Engineer: A lone tryptophan sits in a loop at this binding site, flanked by polar strands, with a helical patch of leucine, isoleucine and methionine nearby. The target is an archaeal WD40 repeat domain-containing protein, and the binder is a 79-residue minibinder.

Target: MRNNRTIVRSLVTGQGTFLAMSDGLIVWETSSARKTLHLRTMATALLGVKEDNYSISKLFVGDKQGQLHVVQFPDFVLSHTVTVSDNALRAMCMTDHGDLLVADAKGRVLSVDKQGKPSSLFDTNRSVSSIRVERKTIRIQSGWEQCVYNWKGDLANSEDASRSFGDSLIMRRMRERKALEERRRAAEAQLRLLPSA

Starting binder: SKIMLELFDVLLDFMEEKMKETKKYGLSPRETFDQYFDETKERVEEFIEENKDKLSDKEAKKFRKKGIKELEIYANAQS

This is the structural model for those sequences.
Amino acid sequence: MRNNRTIVRSLVTGQGTFLAMSDGLIVWETSSARKTLHLRTMATALLGVKEDNYSISKLFVGDKQGQLHVVQFPDFVLSHTVTVSDNALRAMCMTDHGDLLVADAKGRVLSVDKQGKPSSLFDTNRSVSSIRVERKTIRIQSGWEQCVYNWKGDLANSEDASRSFGDSLIMRRMRERKALEERRRAAEAQLRLLPSA
Amino acid sequence: SKIMLELFDVLLDFMEEKMKETKKYGLSPRETFDQYFDETKERVEEFIEENKDKLSDKEAKKFRKKGIKELEIYANAQS
Repeated sequence: MRNNRTIVRSLVTGQGTFLAMSDGLIVWETSSARKTLHLRTMATALLGVKEDNYSISKLFVGDKQGQLHVVQFPDFVLSHTVTVSDNALRAMCMTDHGDLLVADAKGRVLSVDKQGKPSSLFDTNRSVSSIRVERKTIRIQSGWEQCVYNWKGDLANSEDASRSFGDSLIMRRMRERKALEERRRAAEAQLRLLPSA
Repeated sequence: SKIMLELFDVLLDFMEEKMKETKKYGLSPRETFDQYFDETKERVEEFIEENKDKLSDKEAKKFRKKGIKELEIYANAQS
């Protein structure tokens, strides 16, 4: 038994946890059950299409060969597969109109319509770790850079998020919260040093 | 503002909880933010509705944008 199966992608939802394993196994774990299916190649991206805040209606699985797999519920079965790219699929998001945006390993952004027909939108020439639609723009994460594109692929803004770490209001708030928690822990430790009654 | 700090506390509590849950599955804080992006938006909308008597429409619009942006900064910094 030389197969060292590892988790390569995961998706945590209110409906359970989805795990993509290095050998192509996809696992759906809930508190009460575990369901599986096997792909021929490693999955490299997962996206749940929300029915509501706590459940999903379908699972999109992008694989290393550029295929998009659609998994249906509740049976957890593969309904169909579409070839989207010749490169691994890295990140996915839904548009407001129900189309799927996909970023591949070469940084190309593609759209997959409701019938499963892919079309190329533009190339970022960047490695993409996440993608989302914000109003009328497409935002990607590439390393520490956050890049905003219009739908034609023109780069509108690029920002290195690491430059804001120390100056941001939320980081200051988190430091304040951590300082208060450390004072609380110190106070509790002093109380434990008191003699037992 | 005081209300904005309350929003930050709500979002930080939410994200810290999710990062704790996802860590055992090998997710980074950034990946956790990405997976919970839509739920984060819903939490911001809930916060705005709970405080609608204290927030103008302009302030609500600012809170939507600022809350998400600041939480993204936090998640990146923890990665």

How do they meet?

Analyst: Binder helices 1 and 3 cover the target's helical patch around I170, and helix 3 also reaches that tryptophan, W144. Helix 2 lies against the target's strands near R132. Every structure and outcome is computed, not measured, and shifts in binding reflect how a prediction model rates each interface.

Engineer: With the starting design as the reference, what does E72W in helix 3 do?

Analyst: The modelled interface deteriorates sharply. E72 forms a salt bridge with target R132, which tryptophan cannot replace, and the candidate has no reliable placement. That charge pair may matter in this setting.

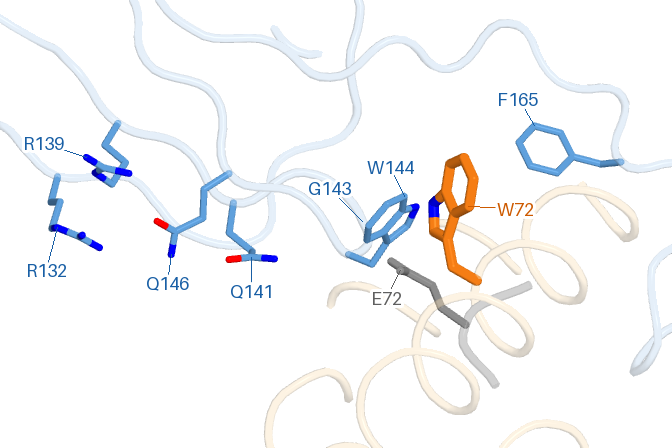
E72W is shown near target R132, Q141 and W144, with the old side chain gray, the new one orange and target residues blue. Dashes in these pictures mark polar contacts in a single prediction; some don't hold up in repeat predictions, and the text doesn't count them.

Engineer: And R30T, in helix 2?

Analyst: It is disfavored by the calculation. R30 sits near the like charge of target R132, but also packs against and hydrogen-bonds to Q141. With threonine the binding mode becomes uncertain, so removing the charge is apparently not enough.

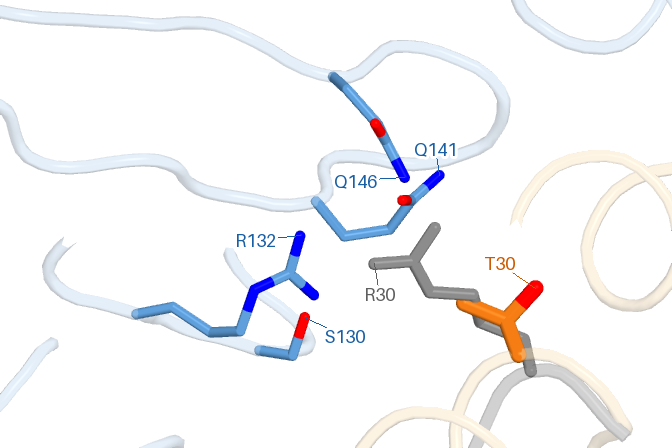
R30T is shown with target S130, R132 and Q141.

Engineer: What about E16V in helix 1?

Analyst: The modelled interface deteriorates badly. E16 only grazes target M174, yet the valine candidate cannot be positioned with confidence. So faint a contact does not explain the loss.

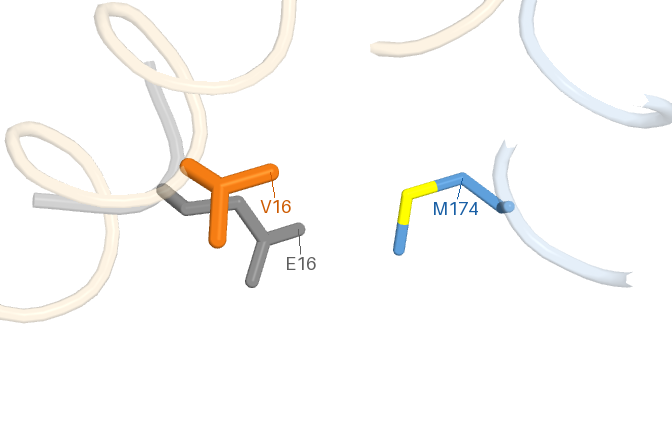
E16V is shown beside target M174.

Engineer: How does F8N+E42L, in helices 1 and 2, fare?

Analyst: The calculation strongly disfavors it. F8 rests on target L169, I170 and R173, while E42 hydrogen-bonds to N53. The changes put a polar group on a greasy patch and remove a hydrogen-bonding partner. No dependable pose emerges, and either could be responsible.

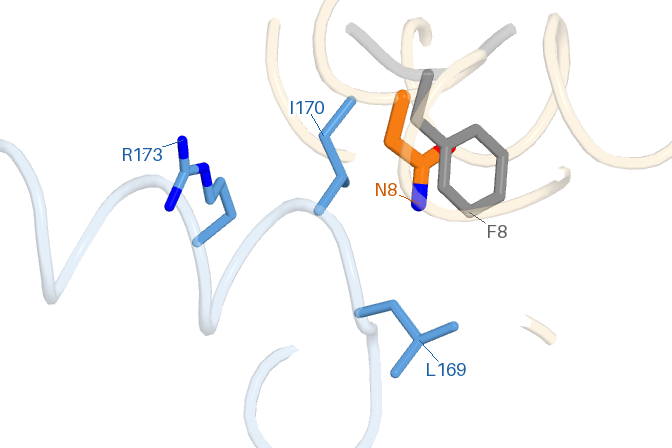
F8N is shown with target L169, I170 and R173.

Engineer: What happens with R30W?

Analyst: The modelled interface improves greatly, and this becomes the reference. Tryptophan keeps the packing on target Q141 without placing a positive charge beside R132. Binder D34 now pairs with R132, E72 pairs with R139, and N76 hydrogen-bonds to Q141. Given the threonine result, the position probably wants bulk as well as neutrality.

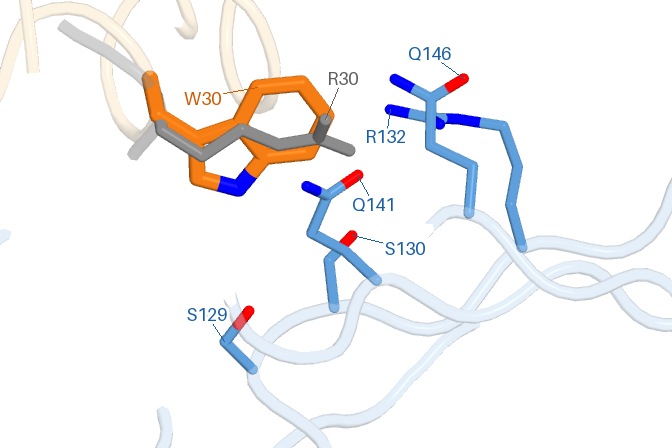
R30W is shown with target S130, R132 and Q141.

Engineer: And E72W on this background?

Analyst: Here it is favored, and the reference now carries both tryptophans. E72 gives up its salt bridge to target R139 and its contacts with Q146. W72 hydrogen-bonds to Q141 and spreads across E145, Q146, E159 and A161, although binder L27 and L71 lose contacts. With D34 already pairing with R132, position 72 is plausibly free to trade charge for surface.

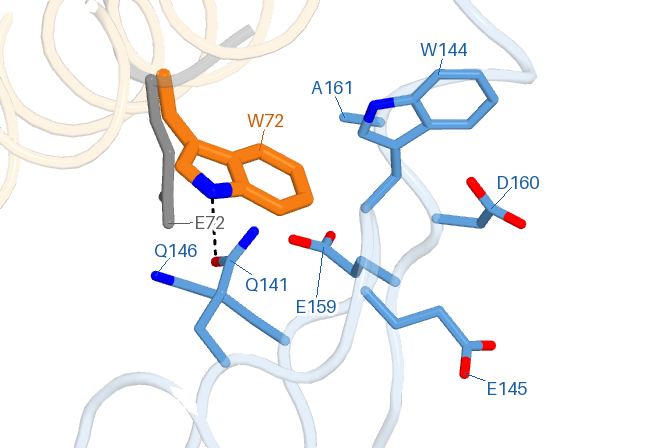
E72W is shown with target Q141, E145, Q146, E159 and A161.

Engineer: Does F37Y in helix 2 make a difference?

Analyst: The modelled interface is essentially unchanged, so F37 stays. Both rings lie against target R132. The tyrosine hydroxyl adds a hydrogen bond to E134, which may merely replace bonds to water.

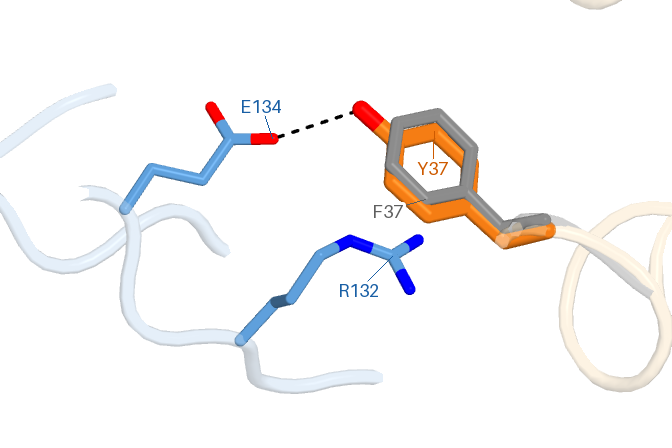
F37Y is shown with target R132 and E134.

Engineer: What about Y74I in helix 3?

Analyst: The calculation disfavors it. Isoleucine keeps tyrosine's contacts with target M171 and M174 and adds I170, while binder L12 gains R173. However, E16 loses M174 and W72 loses E145. The branched side chain may shift how the helices sit, though the contacts give no clear cause.

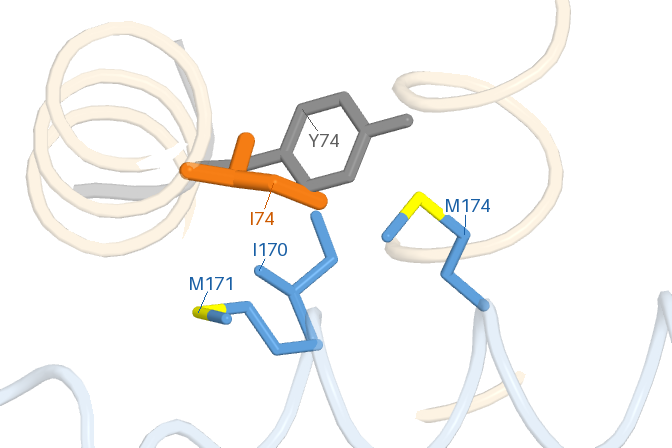
Y74I is shown with target I170, M171 and M174.

Engineer: Take F8L+Q78M, in helices 1 and 3.

Analyst: The modelled interface improves, and both changes enter the reference. L8 keeps the packing on target L169 and I170 but lets go of R173. Q78 only brushes M171, and M78 has no lasting contact. Binder L5 gains L169, E16 trades M174 for a salt bridge with R177, and Y74 moves from M171 to I170. Leucine may let helix 1 settle differently, but neither change is tested alone.

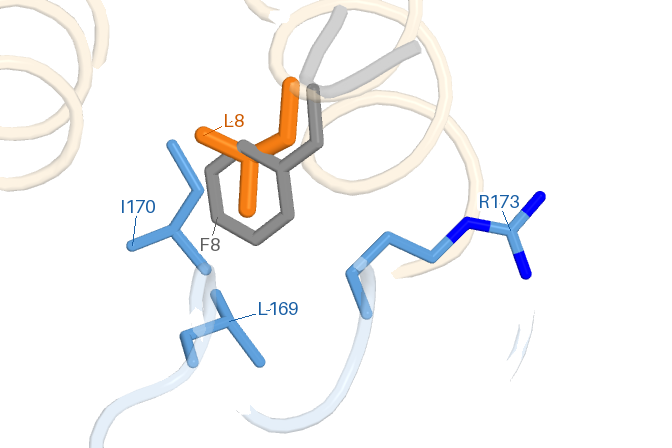
F8L is shown with target L169, I170 and R173.

Engineer: How about Y36F in helix 2?

Analyst: The calculation is indifferent, and Y36 remains. Phenylalanine turns a marginal touch on target V12 into proper packing, and binder Y74 regains M171. The hydroxyl seems dispensable, but the added contact brings no predicted benefit.

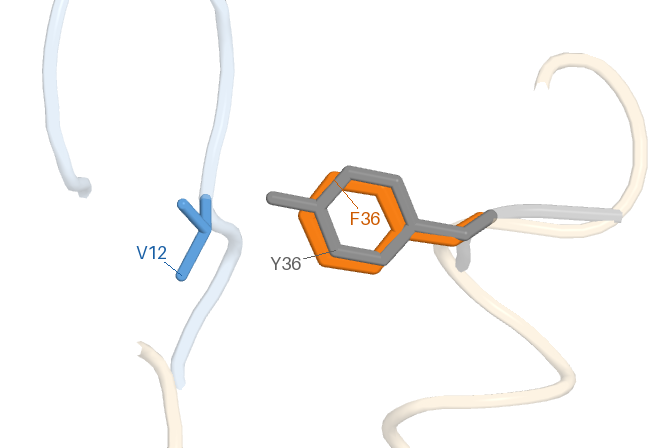
Y36F is shown beside target V12.

Engineer: And A77I, near the end of helix 3?

Analyst: The modelled interface deteriorates. Alanine and isoleucine both meet target F165 and M171, so the extra bulk finds no new partner. The space may suit a small residue, and alanine also supports a helix better.

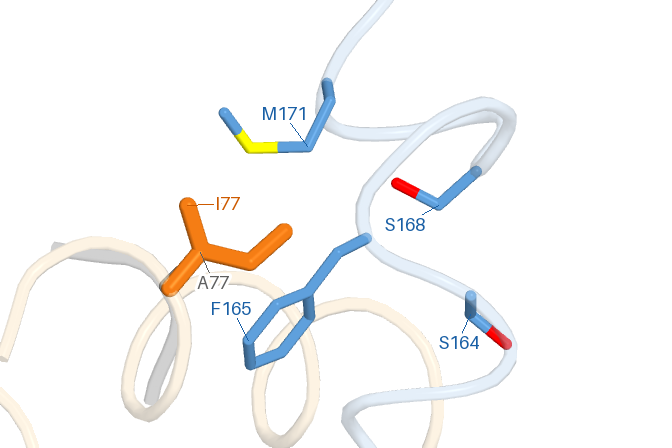
A77I is shown with target F165 and M171.

Engineer: What comes of D13W+W30N, in helices 1 and 2?

Analyst: It is heavily disfavored. D13 pairs with target R177, and W30 in the reference covers S129, S130 and Q141, hydrogen-bonding to the last. Neither replacement holds a stable contact, and binder D9 also loses R177. Two separate anchors weaken together, so their shares of the loss are unknown.

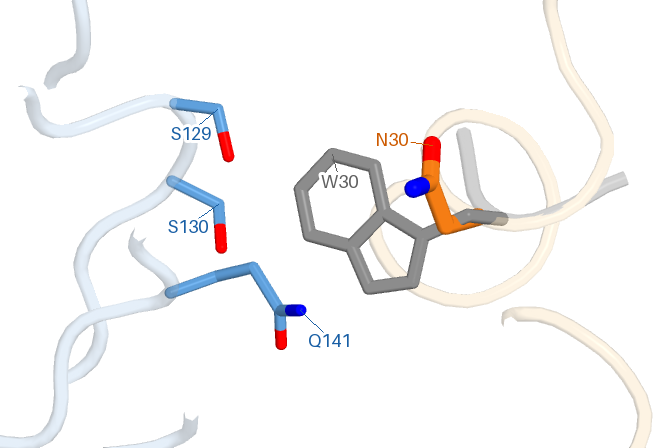
W30N is shown with target S129, S130 and Q141.

Engineer: What about Y25P+E70S, in the first loop and helix 3?

Analyst: The modelled interface deteriorates steeply. Y25 lies across target V12, T17 and L19 and makes a backbone hydrogen bond to S10, all of which proline loses. E70 packs on L169 and I170 and hydrogen-bonds to their backbone, whereas serine only touches I170. Binder W30 and D34 also lose S130, and K69 loses E159. Either change could disturb the fit.

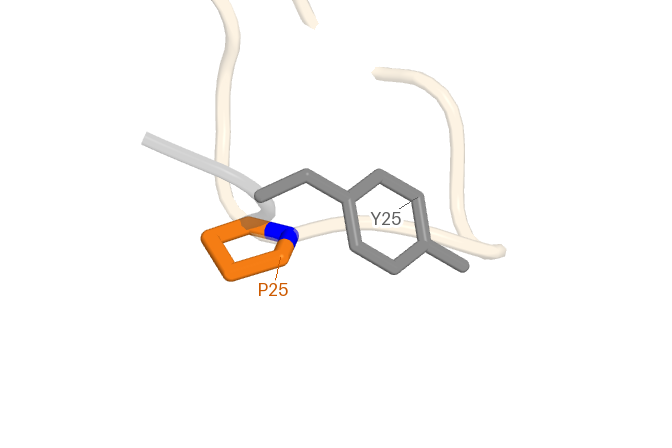
Y25P is shown with the old binder laid onto the new pose and no target residue close enough to draw.

Engineer: And W30R+W72E, which restores the starting residues at both positions?

Analyst: That is disfavored by a wide margin. R30 still contacts target Q141 but again sits beside R132, and binder D34 loses its salt bridge there. E72 offers a hydrogen bond to Q146 in place of tryptophan's broad coverage, and binder N76 loses its bond to Q141. This supports the earlier gains from the tryptophans.

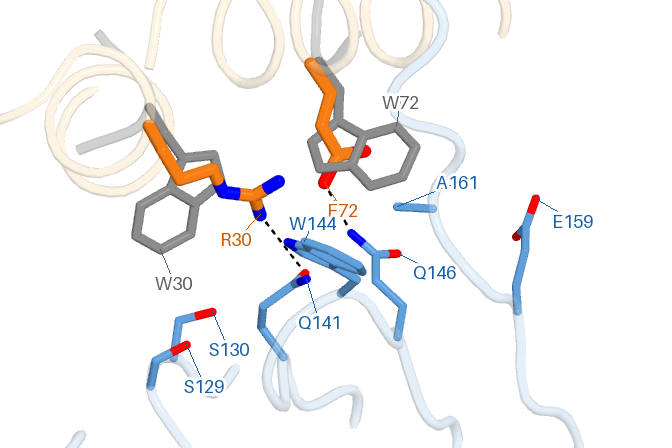
W30R+W72E is shown with target S130, Q141, Q146 and E159.

Engineer: How does E70A fare?

Analyst: The modelled interface deteriorates. Alanine still touches target I170, but loses L169 and the hydrogen bonds to the backbone. Neighbors shift too, with binder L12 leaving M174 and Y74 leaving I170. Glutamate probably caps the start of the target helix, accepting bonds from exposed amides that alanine cannot satisfy and serine apparently cannot reach.

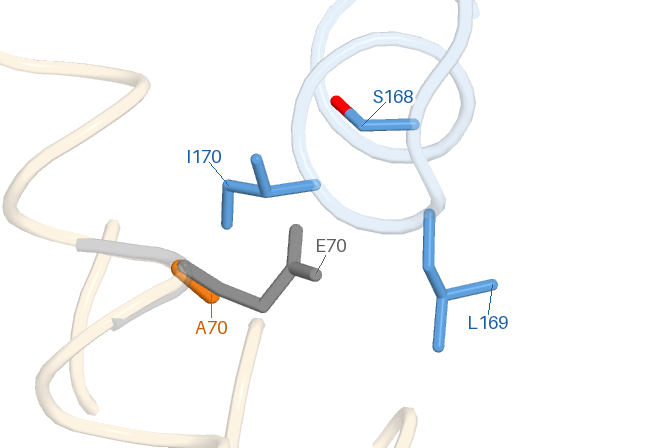
E70A is shown with target S168, L169 and I170.

Engineer: What does W72E+N76D, both in helix 3, give?

Analyst: The calculation disfavors it severely, and the pose is no longer trustworthy. In the reference both residues hydrogen-bond to target Q141, and N76 also packs against W144, A161 and F165. The changes remove a large ring and add negative charge near E145, E159 and D160. Repulsion is plausible, but neither change is isolated here.

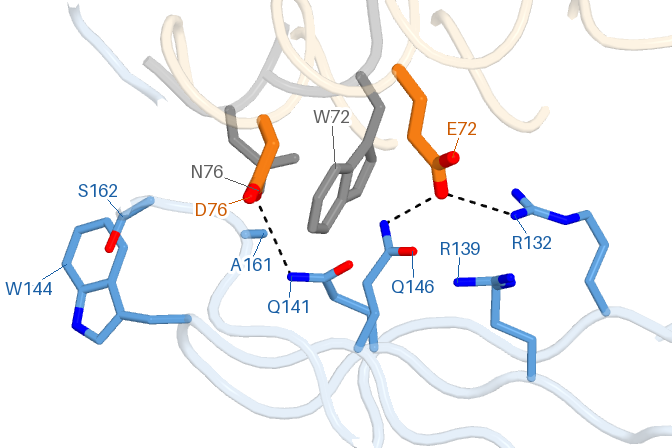
W72E+N76D is shown with target Q141, W144, Q146 and A161.

Engineer: And D34I in helix 2?

Analyst: The modelled interface deteriorates drastically. D34 hydrogen-bonds to target S130 and forms the salt bridge with R132. Isoleucine can do neither, and no convincing pose remains, which suggests that this polar pairing anchors helix 2.

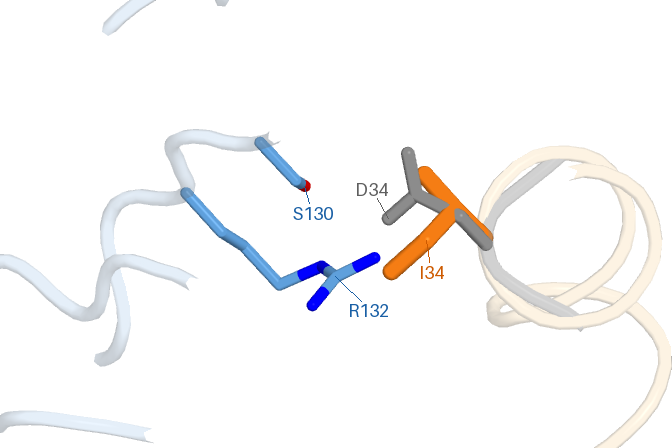
D34I is shown with target S130 and R132, the candidate laid onto the earlier design's pose.

Engineer: Which design comes out best overall?

Analyst: The one carrying F8L+R30W+W72 in place of E72, along with Q78M. Its predicted interface is confident and greatly improved over the start.

Final binder: SKIMLELLDVLLDFMEEKMKETKKYGLSPWETFDQYFDETKERVEEFIEENKDKLSDKEAKKFRKKGIKELWIYANAMS

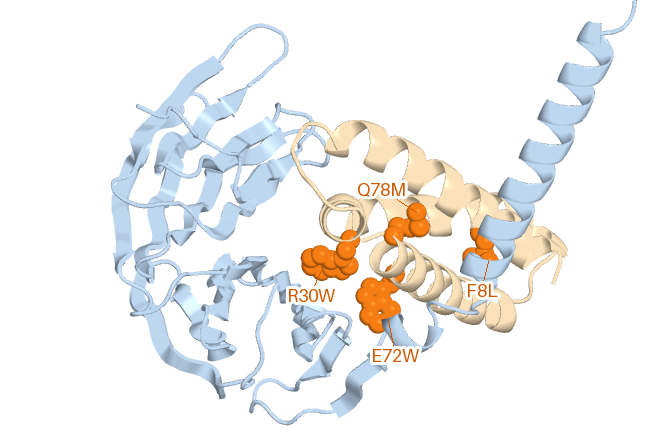
The whole final complex is shown with the target pale blue, the binder pale orange and side chains that differ from the start as orange spheres.

Engineer: So what does this target want from a binder?

Analyst: On the target's strands, the predictions favor large neutral rings around Q141: tryptophan at binder position 30 and, once that is present, at 72. They favor aspartate at 34 to meet target S130 and R132. Binder N76 and Y25 also make extensive contacts, although they are changed only in pairs.

On the helical patch, the favored design has hydrophobic L8 and L12 against target I170, glutamate at 70 to bond with the backbone, tyrosine at 74 and a small alanine at 77. Acidic binder residues at 9, 13 and 16 face target R177.

The calculations argue against arginine or a small polar residue at 30, against stripping the carboxylate from 16, 34 or 70, and against isoleucine at 74 or 77. Swapping phenylalanine and tyrosine at 36 or 37 makes little predicted difference, even where it adds a contact.